# Substitutions in a nanobody against an Acinetobacter regulator

The target is a helix-turn-helix transcriptional regulator from Acinetobacter: MTYKDEFFPLEGTLFLEKCAALIKEERLSRKLRQQDICEMVNISLSTFKRLEQASPKVELGSFIKVLWYLNILDDISKVLPTPNKDIDSQRVRLKKISWEDF

The starting nanobody, numbered sequentially rather than by an antibody scheme: QVQLQESGGGLVQAGGSLRLSCAASGRTSRILAMGWFRQAPGKEREFVATVFTITGKTVYADFVKGRFTLSRDNAKNMVYLQMNSLKPEDTAVYYCGALDVRSRSTPLEEYDYWGQGTQVTVSS

In silico complex, binder last:
Amino acid sequence: MTYKDEFFPLEGTLFLEKCAALIKEERLSRKLRQQDICEMVNISLSTFKRLEQASPKVELGSFIKVLWYLNILDDISKVLPTPNKDIDSQRVRLKKISWEDF
Amino acid sequence: QVQLQESGGGLVQAGGSLRLSCAASGRTSRILAMGWFRQAPGKEREFVATVFTITGKTVYADFVKGRFTLSRDNAKNMVYLQMNSLKPEDTAVYYCGALDVRSRSTPLEEYDYWGQGTQVTVSS
């Protein structure tokens, strides 16, 4: 049992492993160093290394910029479902008891 | 495109230990996860353990309860299943498997590549 991963779903691990594999494959196919991508999208080398290590702790914007630069982001975006649920209210509120209502 | 070869099976007394090995060859860069399923006679195969290639994270079936340890030697494309405190109900053919990076499955449900299996028999 590893306490550091206790609250991360298995499907998330699988997803990040696939993303890391795709990122590395595309980077190497373009003959790019990790530093080359870091300069293009303005992220630190340590952040990029965590991406290729399938870390769940990488800041979301950094993750998106790398996927975008490597042309992976569009493939992911195409499979997202369109929002279509009926929603009764745009916010959820706690009921309050108003002095004026008495 | 990926070939898997198991070894290390055999006969052991209850309470004993065995270490299973699985060597991957071929297009091993495609492997996202490697692990083990087992199948007893007349039963469906069942998940035992898996390890992800990049993170090294391991997942075990509930019946393992700390008795088995899965490890990977990245340099040799080998995985090892150390099986301790073996029980007669662990008797099965153990299959090594590998999940391709392009698979739609999870390594708890199915692998894309399978070995031929190695027999583990635990006598009481």

Every structure and every verdict on binding here comes from computation, not measurement.

## The binding loops along the target's Leu10–Lys18 stretch

Is L32N+K57Y+P107M a predicted upgrade over the starting design? No, it's a large downgrade. In the starting binder, Leu32 in CDR1 packs on target Glu17 and Lys18, Lys57 in CDR2 lies against target Thr13, and Pro107 in CDR3 grazes target Leu14. The mutant has no reliable docking position, and no single substitution can be blamed. The starting sequence remains the working design.

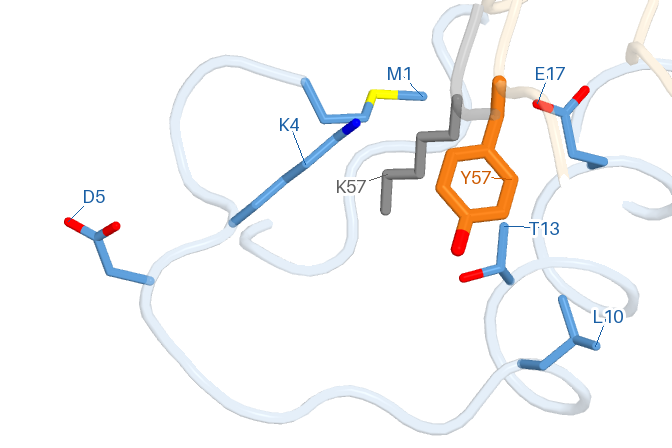
K57Y near target Leu10, Thr13 and Glu17, with the old side chain gray, the new one orange and target residues blue. Only one of the repeated predictions is pictured each time, with dashes for its possible hydrogen bonds; the text follows the consensus of the predictions, so the two can differ.

How would you describe the predicted impact of L108Y on binding? Strongly negative, most likely. Binder Leu108 in CDR3 packs on target Leu10, but with tyrosine the complex cannot be placed confidently. The larger ring may fit poorly among its present neighbors.

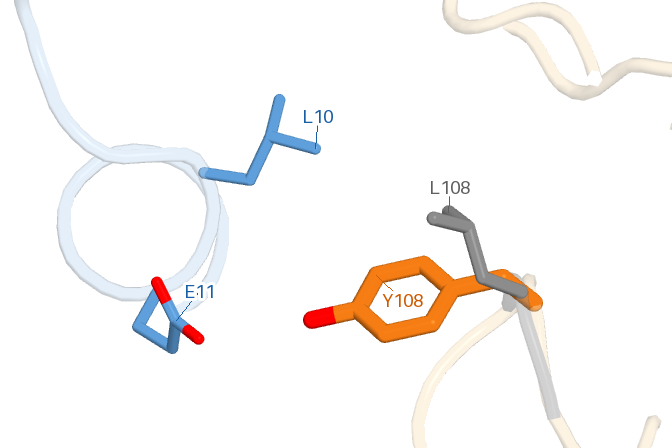
L108Y beside target Leu10 and Glu11.

Is the F52Y+T55A+S105A mutant expected to be a poorer binder than the working design? Yes, a poorer binder. In CDR2, Phe52 covers target Leu10, Thr13, Leu14 and Glu17, while Thr55 hydrogen-bonds to target Glu17 through both backbone and side chain. Ser105 in CDR3 only brushes target Leu14. The mutant's placement is uncertain; a more polar ring at 52 or the missing hydroxyl at 55 could be responsible.

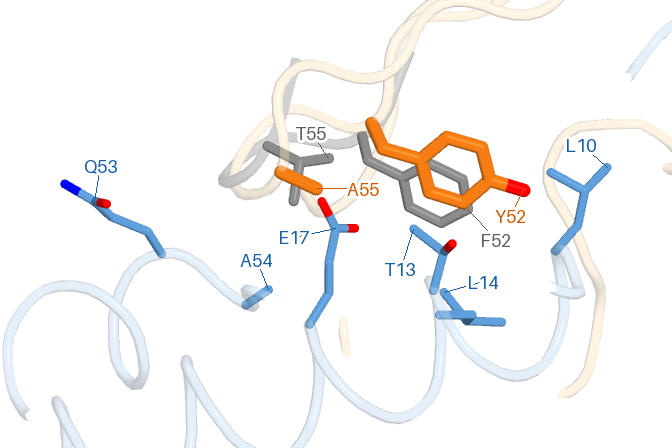
F52Y and T55A with target Leu10, Thr13, Leu14 and Glu17.

Is T55R+G56P+P107F a predicted upgrade? No, it's a large downgrade, with no dependable bound structure. Arginine might seem to suit target Glu17, but it replaces a compact threonine already bonded there. Binder Gly56 has no steady contact, though proline could distort its loop, and phenylalanine adds bulk at 107 near target Leu14. These effects cannot be separated.

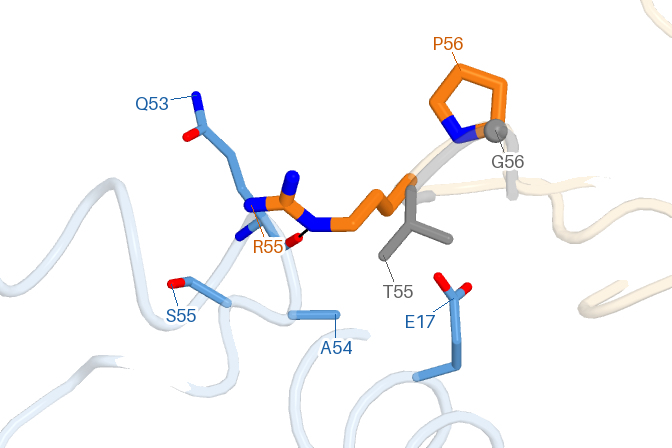
T55R and G56P near target Glu17, Gln53 and Ala54.

What impact is L108D predicted to have on binding? Negligible, most likely. Aspartate packs on target Leu10 as leucine did, suggesting that this contact does not require a hydrophobic side chain. The working design keeps Leu108.

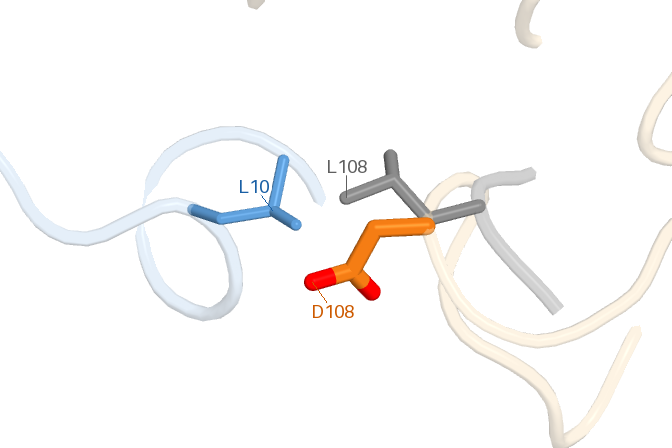
L108D beside target Leu10.

Is the F52Y mutant a poorer binder in the prediction? Yes, a far poorer one. A single added hydroxyl leaves the binder without a convincing position. Phe52 lies across target Leu10, Thr13, Leu14 and Glu17, and this largely nonpolar seat may offer a hydroxyl neither room nor a partner.

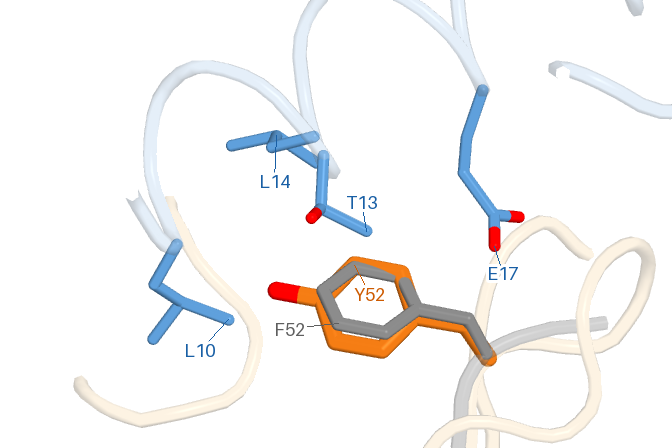
F52Y against target Leu10, Thr13, Leu14 and Glu17.

Is S105Y a predicted upgrade? No, it's a sideways move and is not kept. Tyrosine, like serine, scarcely reaches target Leu14, so the added bulk apparently finds nothing to pack against.

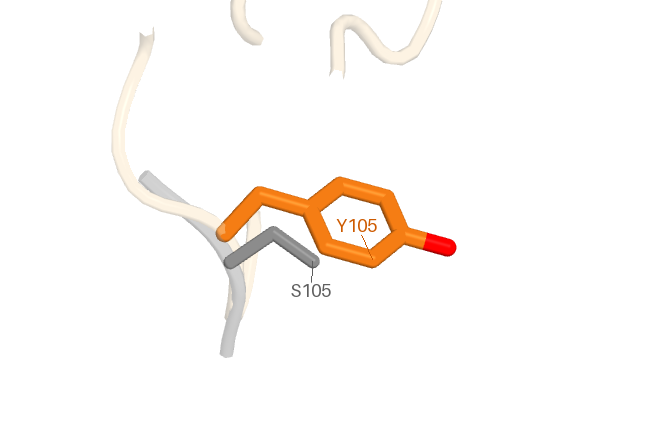
S105Y, with no target residue close enough to be drawn.

How would you describe the expected impact of L32A? Negative, most likely. Binder Leu32 rests against target Glu17 and Lys18, whose long side chains have nonpolar stems, and the alanine mutant has no trustworthy docking position. A methyl group is probably too short to supply that packing.

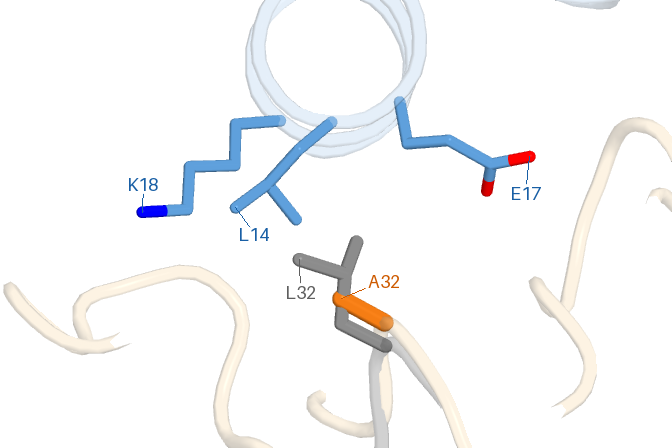
L32A near target Leu14, Glu17 and Lys18.

## Around target Glu17 and Thr13

Is the L32V+I54H+L108Y mutant predicted to bind more poorly than the working design? No, it is a better binder, and it becomes the working design. Val32 preserves the packing on target Glu17 and Lys18. In CDR2, His54 keeps isoleucine's backbone hydrogen bond to target Glu17 and its packing on Glu17 and Gln53, then adds a side-chain bond to Glu17 and packing on target Ala20 and Ala21. Tyr108 packs on target Leu10. Elsewhere, binder Val59 now meets target Leu10, and binder Val101 meets target Lys18 and Ala21.

The histidine bond is a plausible contributor, but no substitution can be credited individually. The contacts do not explain why Tyr108, so damaging alone, is tolerated here.

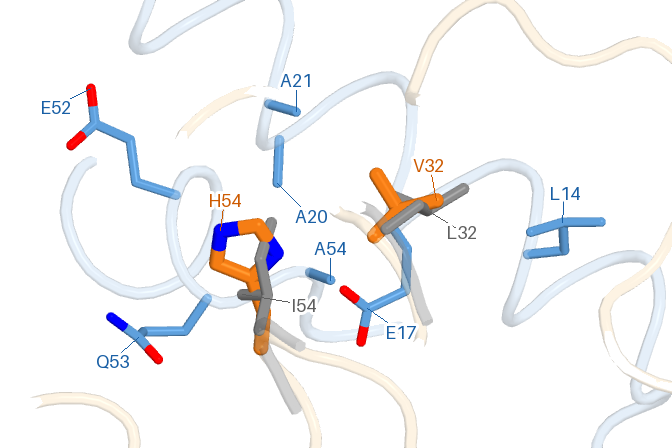
I54H and L32V with target Glu17, Ala20, Ala21 and Gln53.

Is K57R a predicted upgrade over this working design? Yes, it's an upgrade, and it is carried forward. Binder Lys57 by now only skims target Phe8 and Thr13. Arginine hydrogen-bonds to the Phe8 backbone and to Thr13, and packs on target Leu10 and Thr13. Its longer reach and broad guanidinium group probably let it bridge the target's loop and helix, outweighing the packing that binder His54 loses on target Ala20 and Ala21.

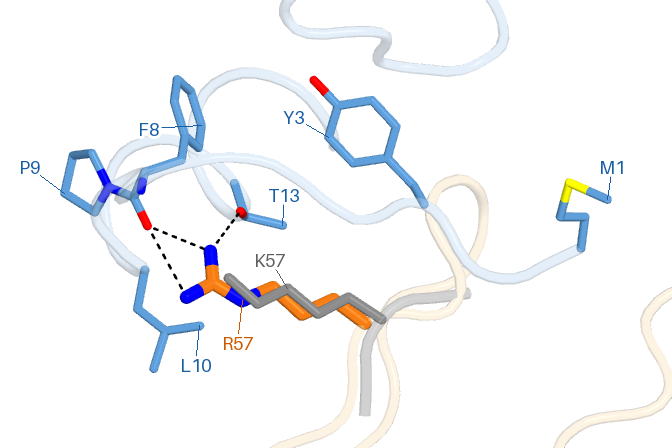
K57R with target Phe8, Leu10 and Thr13.

What is the predicted impact of F52Y+T55V+G56L? Negative, most likely. Tyr52 stays docked this time but loses target Leu10. Val55 retains threonine's packing and backbone bond but, lacking a hydroxyl, drops the side-chain bond to target Glu17. Leu56, like glycine, makes no steady contact, and binder Pro107 stops packing on target Leu14. Any of these losses could matter.

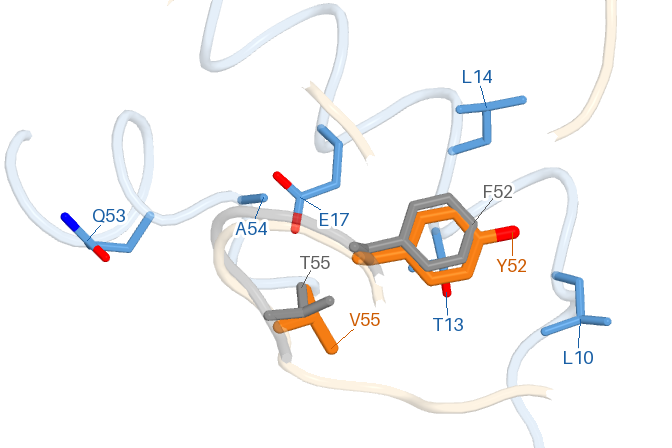
T55V and F52Y with target Leu10, Thr13, Leu14 and Glu17.

## Target Glu25 and the Leu10–Leu14 patch

Is the R30G+H54S+Y108H mutant expected to be a poorer binder? Yes, a poorer binder. Glycine removes the salt bridge from Arg30 in CDR1 to target Glu25. Ser54 still hydrogen-bonds to target Glu17 but no longer packs on it, and His108 hardly reaches target Leu10. Binder Val59 and Pro107 also lose their packing on target Leu10 and Leu14, respectively, so the cost may be spread widely.

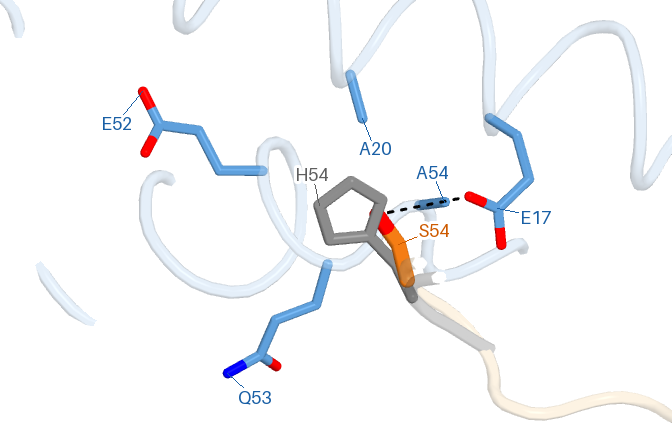
H54S near target Glu17, Ala20 and Gln53.

Is R30W a predicted upgrade? No, it's a sideways move. Tryptophan trades the salt bridge for packing on target Glu25, and binder His54 regains target Ala20. The new packing may offset the lost charge pair, but Arg30 stays.

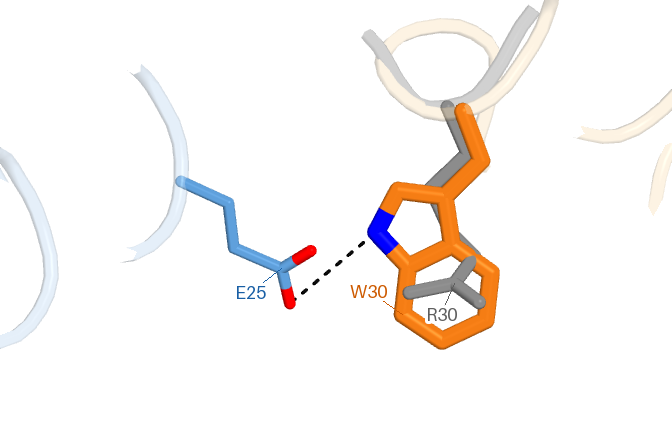
R30W beside target Glu25.

How would you describe the modelled impact of R57G? Strongly negative, most likely. Glycine gives up arginine's hydrogen bonds to target Phe8 and Thr13 and its packing on Leu10 and Thr13, and offers no steady contact in return. This supports reading Arg57 as an anchor, though glycine may also loosen the loop.

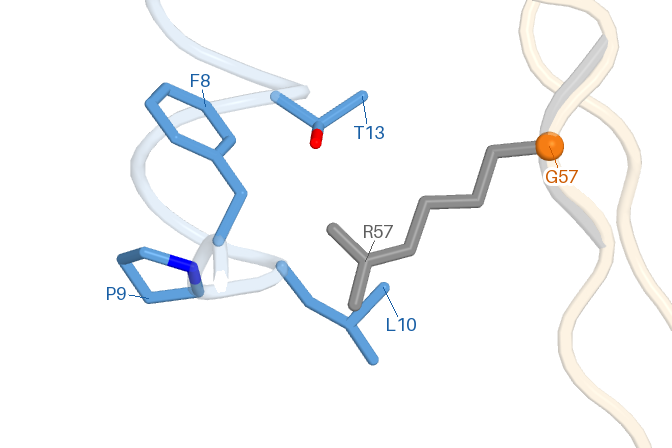
R57G near target Phe8, Leu10 and Thr13.

Is the R102Y+T106I+Y108G mutant a poorer binder in the prediction? Yes, a poorer one. All these substitutions lie in CDR3. Tyr102 exchanges arginine's salt bridge with target Glu25 for packing on target Leu22, and Ile106 packs on target Leu14 as threonine did. Gly108 loses target Leu10, while binder Pro107 slips off Leu14. The lost charge pair and thinner packing are both plausible causes.

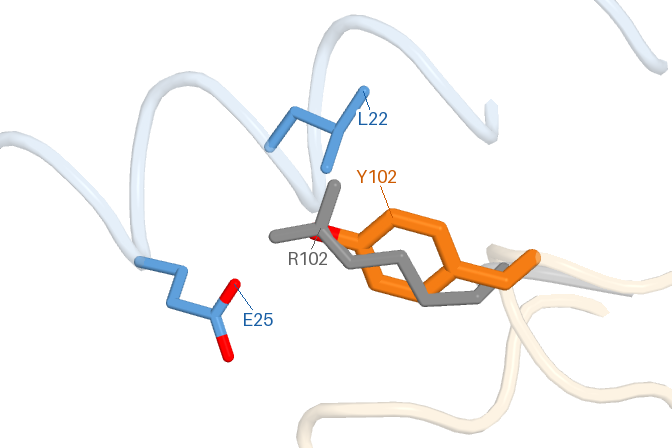
R102Y near target Leu22 and Glu25.

Is H54I+T55S+R57K a predicted upgrade? No, it's a downgrade. Ile54 packs on target Ala20 and Ala21 but cannot make histidine's side-chain bond to target Glu17. Ser55 keeps its bonds to Glu17 but loses packing on target Thr13 and Ala54. Lys57 holds target Thr13 while letting go of Phe8 and Leu10. A new hydrogen bond from binder Tyr108 to target Glu11 apparently does not compensate.

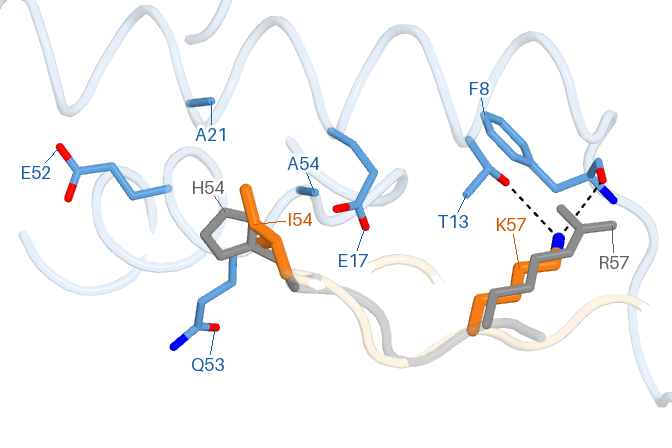
H54I and R57K with target Phe8, Thr13, Glu17 and Gln53.

What impact is V59G expected to have on binding? Negative, most likely. Val59 in CDR2 packs on target Leu10, whereas glycine makes only glancing contact. The probable cost is lost hydrophobic cover for that leucine.

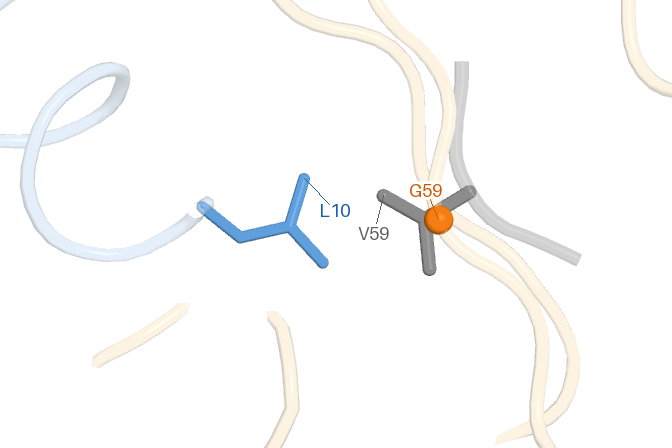
V59G beside target Leu10.

## Target Lys18 and Glu25

Is the L99Y mutant predicted to be a poorer binder? No, it is a better binder, and Tyr99 joins the working design. Leu99 in CDR3 only grazes target Leu14. Tyrosine packs on Leu14 and target Lys18 and hydrogen-bonds to the lysine. A long ring with a polar tip seems well matched to a hydrophobic surface that ends in a charged amine.

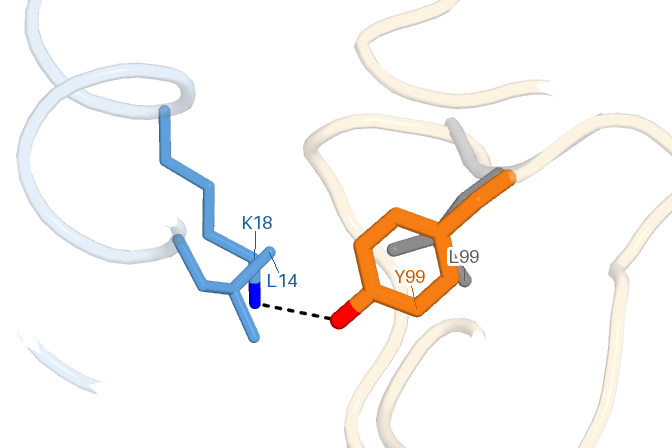
L99Y with target Leu14 and Lys18.

Is R30H a predicted upgrade? No, it's a downgrade, so Arg30 stays. The salt bridge to target Glu25 becomes a hydrogen bond. Histidine, shorter and usually uncharged, may supply neither arginine's charge pairing nor tryptophan's broad packing.

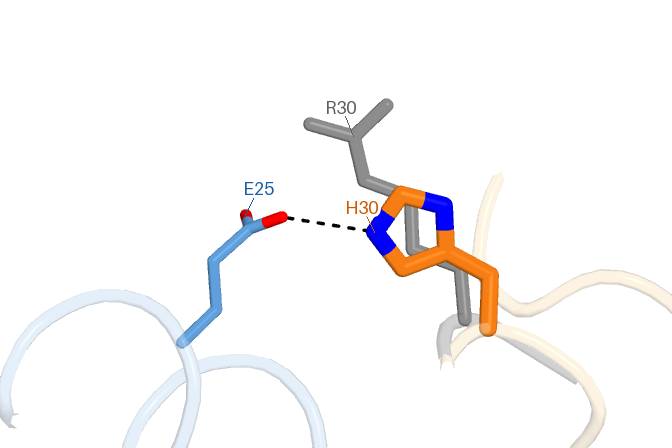
R30H beside target Glu25.

## The whole interface

The best design overall is L32V+I54H+K57R+L99Y+L108Y. It is predicted to bind far better than the start, and its modelled interface is moderately confident.

Its sequence is: QVQLQESGGGLVQAGGSLRLSCAASGRTSRIVAMGWFRQAPGKEREFVATVFTHTGRTVYADFVKGRFTLSRDNAKNMVYLQMNSLKPEDTAVYYCGAYDVRSRSTPYEEYDYWGQGTQVTVSS

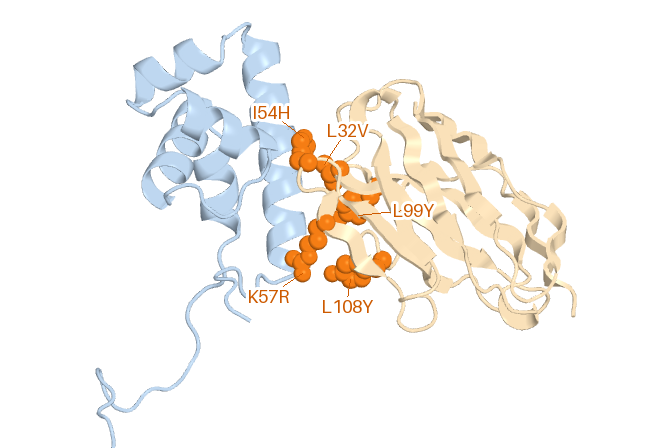
The final complex, with the target pale blue, the binder pale orange and side chains that differ from the start as orange spheres.

The predictions favor a binder that covers target Leu10 and Leu14 with nonpolar surface and hydrogen-bonds to the polar groups around them. On the binder, that means phenylalanine at 52, valine at 59 and a branched hydrophobic residue at 32, supported by Val101, Thr106 and Pro107. His54 and Thr55 supply hydrogen bonds to target Glu17. Arginine at 57 reaches target Phe8 and Thr13, while tyrosine at 99 and the backbone of binder Ser103 engage target Lys18. Opposite target Glu25, position 30 favors arginine, with tryptophan about equal.

The predictions argue against tyrosine at binder position 52, alanine at 32, glycine at 57 or 59, and histidine at 30. Bulk at 105 brings no expected gain, and tyrosine at 108 is best judged together with the substitutions that accompany it.